User: The target is a TetR/AcrR family transcriptional regulator C-terminal ligand-binding domain-containing protein from Mycobacteriaceae.

Target sequence: MVLYAAVGELAAKNVGAFNLDGVAARAGVDVLTIKQLWANAPELFTAALLAFAKKYMPIPDTGTLRGDMLQFAKSYALCFNSPIGRRLLDTLIVKPEDWDVAGSREHFLAGRREALTGMVRRGIERGECSEDTDPVLLIDMLCSCLGTPLLFYDLPVTDEHCEYVVDLMLNGVRRR

Starting minibinder: SKERRDAAQENLFRLGMEEDEMPPAEAQAELEALIDENLPPAKDIYKEVMAKSGDVLAAIFPLMRYLQQ

Co-folded model of the target and the binder:
Amino acid sequence: MVLYAAVGELAAKNVGAFNLDGVAARAGVDVLTIKQLWANAPELFTAALLAFAKKYMPIPDTGTLRGDMLQFAKSYALCFNSPIGRRLLDTLIVKPEDWDVAGSREHFLAGRREALTGMVRRGIERGECSEDTDPVLLIDMLCSCLGTPLLFYDLPVTDEHCEYVVDLMLNGVRRR
Amino acid sequence: SKERRDAAQENLFRLGMEEDEMPPAEAQAELEALIDENLPPAKDIYKEVMAKSGDVLAAIFPLMRYLQQ
Repeated sequence: MVLYAAVGELAAKNVGAFNLDGVAARAGVDVLTIKQLWANAPELFTAALLAFAKKYMPIPDTGTLRGDMLQFAKSYALCFNSPIGRRLLDTLIVKPEDWDVAGSREHFLAGRREALTGMVRRGIERGECSEDTDPVLLIDMLCSCLGTPLLFYDLPVTDEHCEYVVDLMLNGVRRR
Repeated sequence: SKERRDAAQENLFRLGMEEDEMPPAEAQAELEALIDENLPPAKDIYKEVMAKSGDVLAAIFPLMRYLQQ
């Protein structure tokens, strides 16, 4: 209840306007109830984004790098092709100057990025790509290629786009 | 309509985030109501997934996919 209300507040407003009172109003609860579980806006922000990512963009472990990257790409598309997911993406890409949760945004994004490298590191260990593959760069490229239709062209990310991007990237890093 | 499809997607996201906070039967009833009101053609998708898994969250993904087509 509260965590979805926090996601809704982020999607409806900008990150700089995120605060406990706004979430309490959206959830229909007393703000003191929220403060018993999350001391401040940065804590609630982090909890809400982690809960959302766990439900809708879990990190795959399918047994192959291709399976992992493709399953993640399709989850990314499903999430951000939706109206609320798209608004959330639009909100999260804006870097605010003076905002209480700015540090938490950066920490969440960096933590997600690092956690996603697990897919690539497992692929390297299994011999599915070259040992000199840069896991962080590969994740950055994947997310950028998936985000471009949404952010620049207002187009959905299709299954065909996901498959093409994943296969193109894997052809670039496979062992020779 | 676009407005109806957008509202259905938002309700599916809400339900997916909240399904752990309610009894499984209540989550399932809420999903069925969403389908009956907003997604009658997708009822077969829902039935197939629920027969295999019984998992509301697992059903949400293909329903979202249907709405995005």

Model: Nothing here is measured in a lab: every structure and every outcome comes from computational prediction.

User: What does R65->K in the binder's fourth helix do in the first trial?

Model: It ranks about level with the starting design, which stays the reference. R65 forms a salt bridge with the target's D159, and lysine keeps that bridge while also resting against the target's L78. Either positively charged side chain appears to serve here.

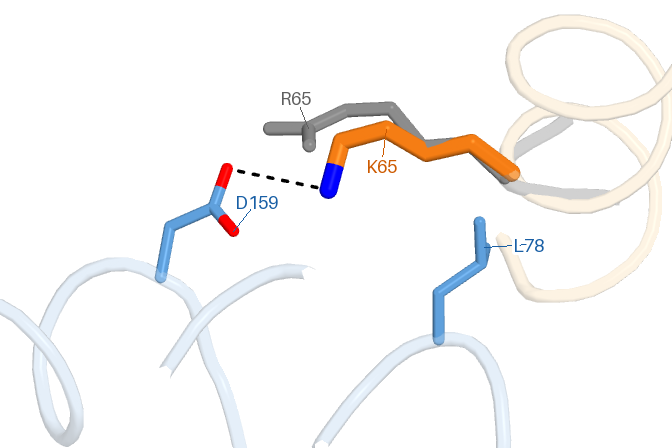
R65->K beside target L78 and D159, with the old side chain in gray, the new one in orange and target residues in blue. Here and below, any dashes link polar atoms that lie close in one sampled model; the text goes by what most predictions agree on, which may be fewer bonds.

User: And F61->H, a turn earlier in that helix?

Model: The predicted binding is essentially unchanged, so F61 stays. Phenylalanine lies against the target's Y56 and L78, whereas the smaller, more polar histidine keeps only L78. The position seems to tolerate giving up Y56.

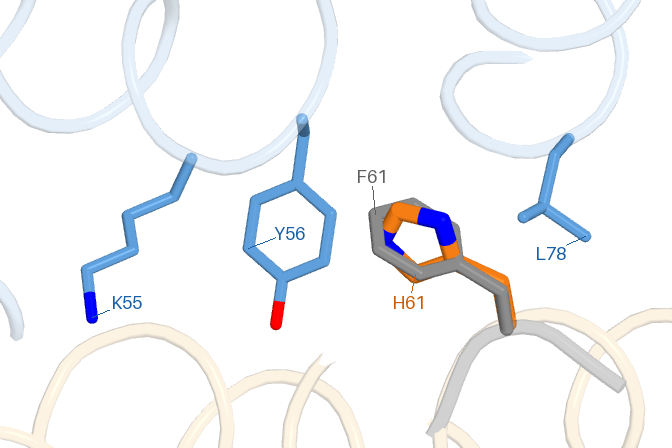
F61->H with target K55, Y56 and L78.

User: What about Q68->V, near the binder's C-terminus?

Model: It ranks far worse and is dropped. Q68 hydrogen-bonds to the backbone of the target's L78 and sits against N81. Valine is short and has no polar group to offer, and it only grazes L78. The lost reach and hydrogen bond are the likely cost.

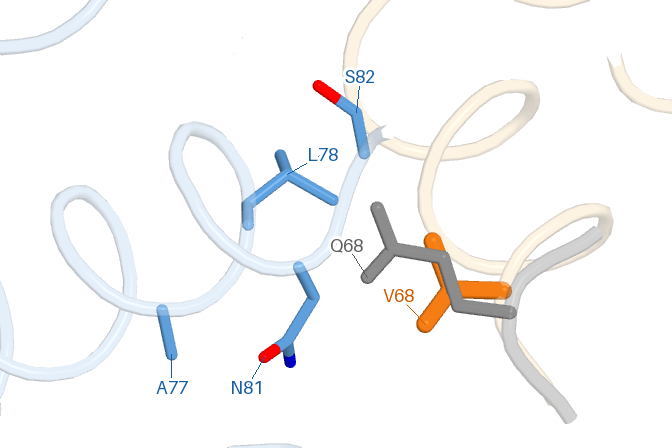
Q68->V with target A77, L78, N81 and S82.

User: How does R14->K, in the first helix, compare?

Model: The score hardly moves, and the reference stands. Both residues lean on the target's Y4, as long side chains readily do against an aromatic ring. Elsewhere, the binder's R65 loses its salt bridge to D159, which suggests that bridge is not essential.

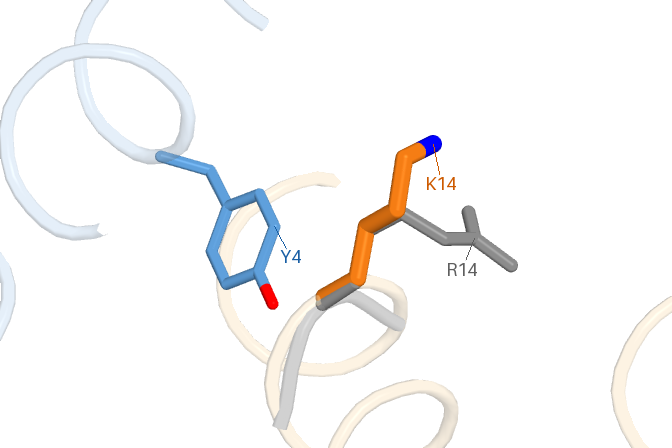
R14->K next to target Y4.

User: What happens with M64->I in the fourth helix?

Model: The modelled interface improves, and this design becomes the reference. Methionine and isoleucine both make a hydrophobic contact with the target's L78, so the contacts alone don't explain the gain. The branched, less flexible isoleucine may fit that leucine more snugly.

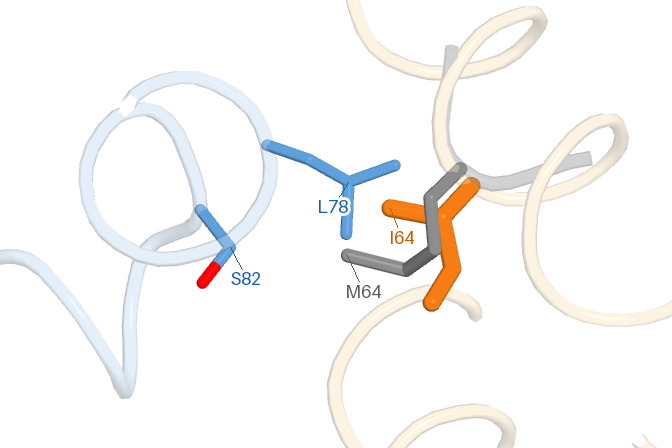
M64->I with target L78 and S82.

User: With I64 in place, what does G16->N do in the first helix?

Model: It is predicted to impair binding, so glycine stays. G16 makes a backbone hydrogen bond with the target's K55. Asparagine preserves it, and also touches and hydrogen-bonds to Y56. However, the binder's M17 loses its backbone hydrogen bond with Y56, and its L57 parts from K55. A side chain here probably disturbs the close approach that glycine allows.

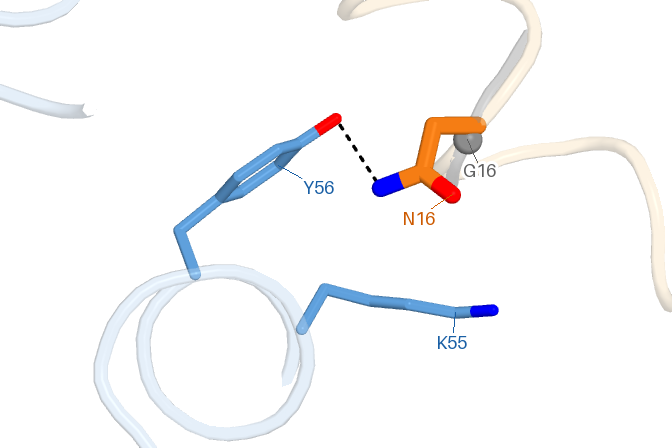
G16->N with target K55 and Y56.

User: Next is E21->F, further along that helix.

Model: It makes no real difference to the ranking and is not kept. In the reference, E21 touches M1 at the target's N-terminus, and phenylalanine does the same. Since an acidic and an aromatic side chain fare alike, this spot seems undemanding.

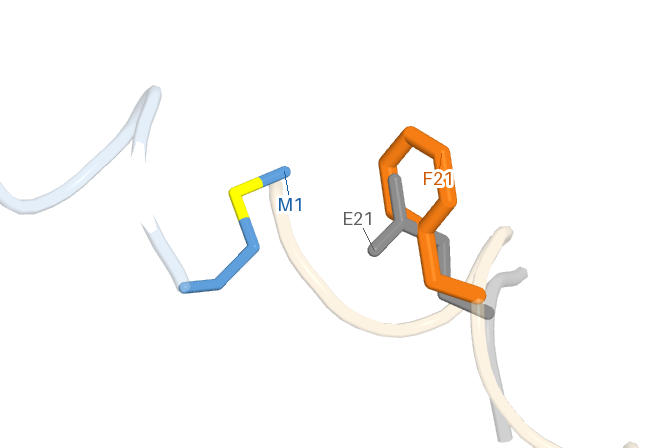
E21->F beside target M1.

User: What about L34->F in the second helix?

Model: This one ranks better, making the design with F34 and I64 the new reference. Neither leucine nor phenylalanine has a consistent contact with the target. Elsewhere, the binder's E18 gains a contact with the target's Y4, and its F13 loses one with C79. Those shifts offer no clear explanation, though the larger ring might alter how the binder's own helices pack.

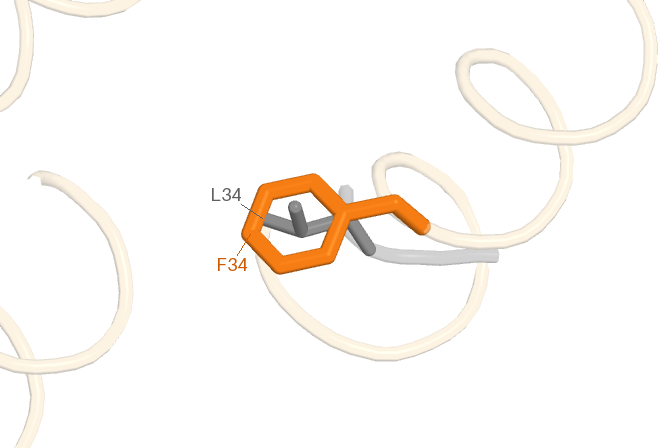
L34->F, with no target residue near enough to be drawn.

User: How does D6->E, early in the first helix, fare?

Model: It is on a par with the reference, so D6 remains. Both acidic residues rest on the target's P83, and the extra length of glutamate finds no new partner. The binder's F13 regains C79 while its E18 leaves Y4, with no apparent net effect.

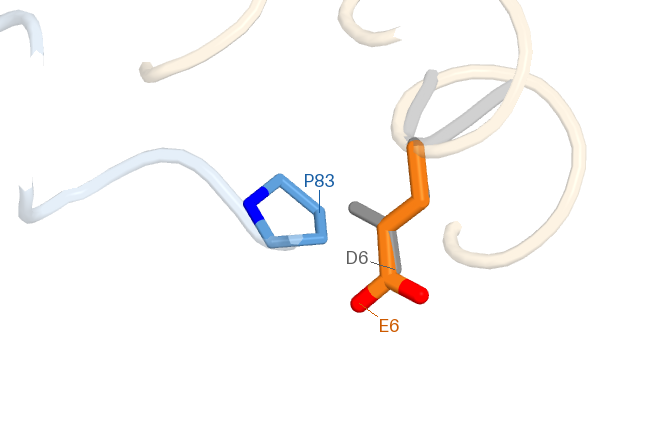
D6->E next to target P83.

User: And Q9->D, one turn along?

Model: The modelled interface deteriorates sharply, and Q9 is retained. Glutamine lies against the target's S82 and P83. Aspartate keeps both and adds a hydrogen bond to S82. The binder's F13 also picks up C79 and its M17 picks up V7, while E18 loses Y4. These contacts don't account for so large a drop. One possibility is that a short, charged side chain is costly to shield from water here.

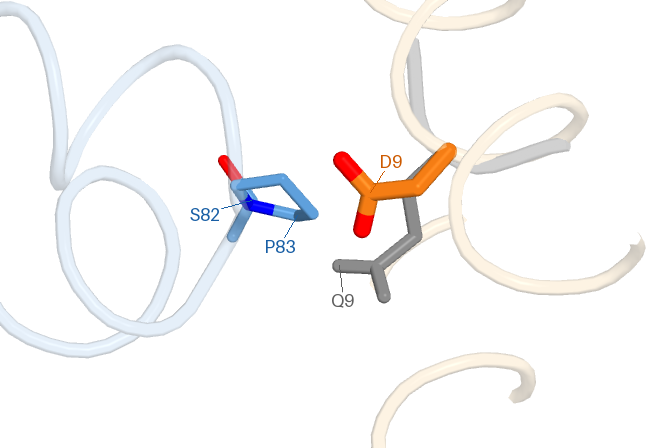
Q9->D with target S82 and P83.

User: Back in the fourth helix, what does Q68->L do?

Model: It is far inferior by the score and is set aside. Leucine reaches further than valine, touching the target's L78, N81 and S82, but it cannot make glutamine's hydrogen bond to the L78 backbone. The binder's Q9 also loses P83, and its E18 loses Y4. Both nonpolar replacements lack that hydrogen bond and fare poorly, so it probably matters more than filling the space.

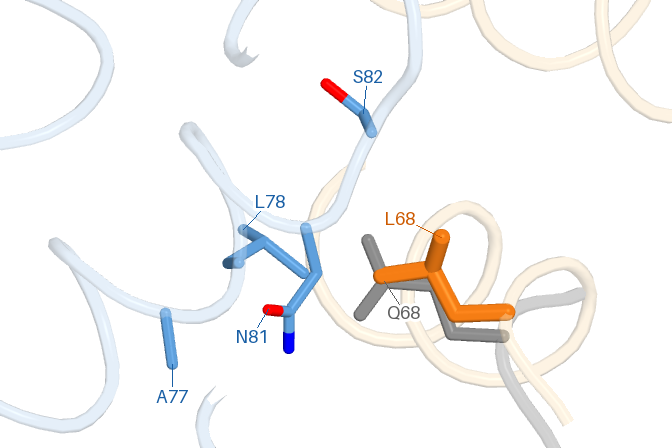
Q68->L with target A77, L78, N81 and S82.

User: What comes of M17->L in the first helix?

Model: It is expected to hurt binding, so methionine stays. M17 nestles among the target's L3, Y4, A51, F52 and Y56, with a backbone hydrogen bond to Y56. Leucine keeps Y4 and A51 and adds K55, but loses L3, F52 and Y56, hydrogen bond included. The binder's F13 regains C79, which does not compensate. This hydrophobic patch seems to suit a long, flexible chain better than a branched one.

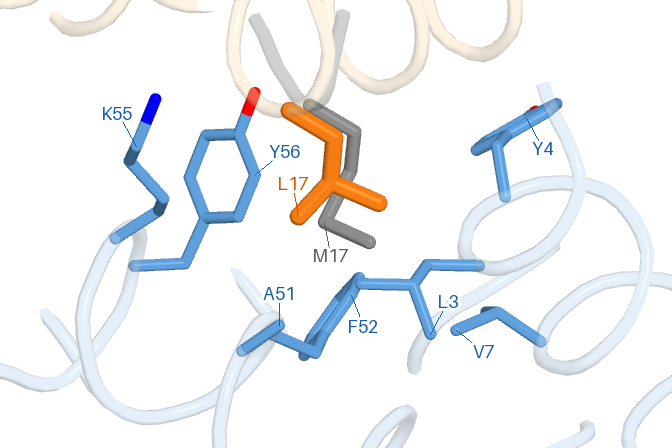
M17->L with target L3, Y4, A51, F52, K55 and Y56.

User: And F13->A, on the same face of that helix?

Model: The design ranks much worse, and F13 is kept. Phenylalanine sits among the target's F52, Y56, S82 and I84, with a backbone hydrogen bond to Y56. With alanine, the binder can no longer be placed reliably on the target, so no new contacts can be described. The ring likely acts as an anchor that a methyl group cannot replace.

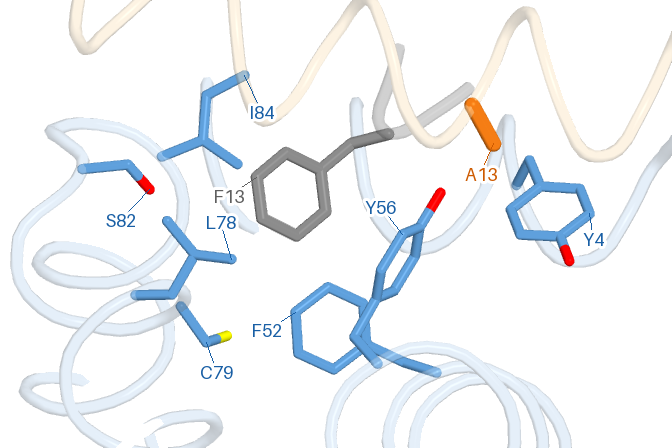
F13->A with target F52, Y56, S82 and I84 among the surrounding residues.

User: What does G16->W do?

Model: It is predicted to impair binding severely and is not adopted. Tryptophan spreads over the target's K55, Y56 and L78, but glycine's backbone hydrogen bond with K55 disappears. The binder's F13 and M17 both lose F52, and its E18 loses Y4. As with asparagine, a side chain here appears to gain local contacts by unseating its neighbours.

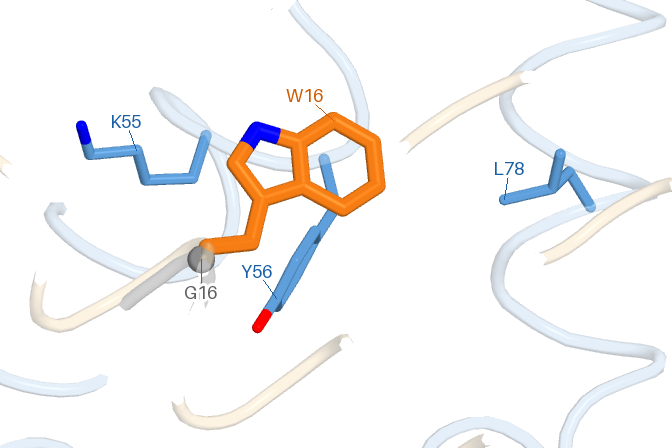
G16->W with target K55, Y56 and L78.

User: And F61->L in the fourth helix?

Model: It is superior by the score and becomes the reference. Leucine keeps both of phenylalanine's partners, the target's Y56 and L78, while the binder's E18 loses Y4. With the same partners, the reason is uncertain. Histidine gave up Y56 and brought no gain, so a compact nonpolar side chain that still reaches both may simply fit best.

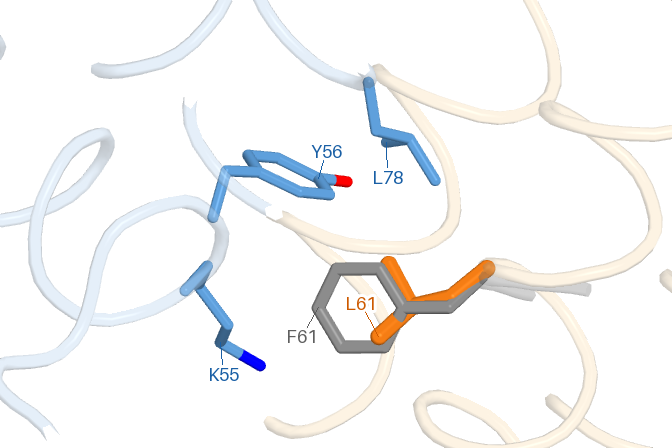
F61->L with target K55, Y56 and L78.

User: Which design is best overall?

Model: The one carrying L34->F/F61->L/M64->I. It ranks far better than the starting design, and its interface is predicted with confidence.

Final sequence: SKERRDAAQENLFRLGMEEDEMPPAEAQAELEAFIDENLPPAKDIYKEVMAKSGDVLAAILPLIRYLQQ

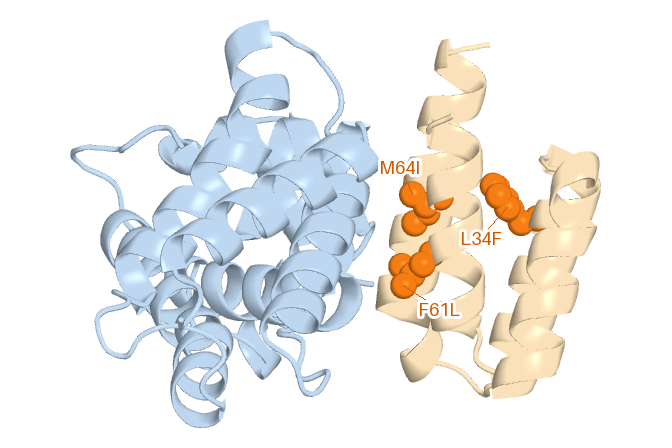
The whole final complex, with the target in pale blue, the binder in pale orange and the side chains that differ from the start as orange spheres.

User: What does this target want from a binder?

Model: The predictions favor a first helix that sets a large aromatic residue, F13, and a long, flexible hydrophobic one, M17, against the target's F52 and Y56. They favor glycine at binder position 16 and glutamine at position 9, beside the target's S82 and P83.

In the fourth helix, they favor aliphatic L61 and I64 against the target's L78, with Q68 hydrogen-bonding to its backbone. Away from the interface, they prefer phenylalanine to leucine at 34.

Binder positions 6, 14, 21 and 65 tolerate the substitutions tried. Salt bridges from the binder's E10 to the target's R87, and from E19 and D20 to K55, appear in both the starting and final models but are untested.

The changes to avoid, by these predictions, are shrinking F13, adding bulk at 16, and placing leucine at 17, aspartate at 9 or a nonpolar residue at 68, even where the substitution creates new contacts.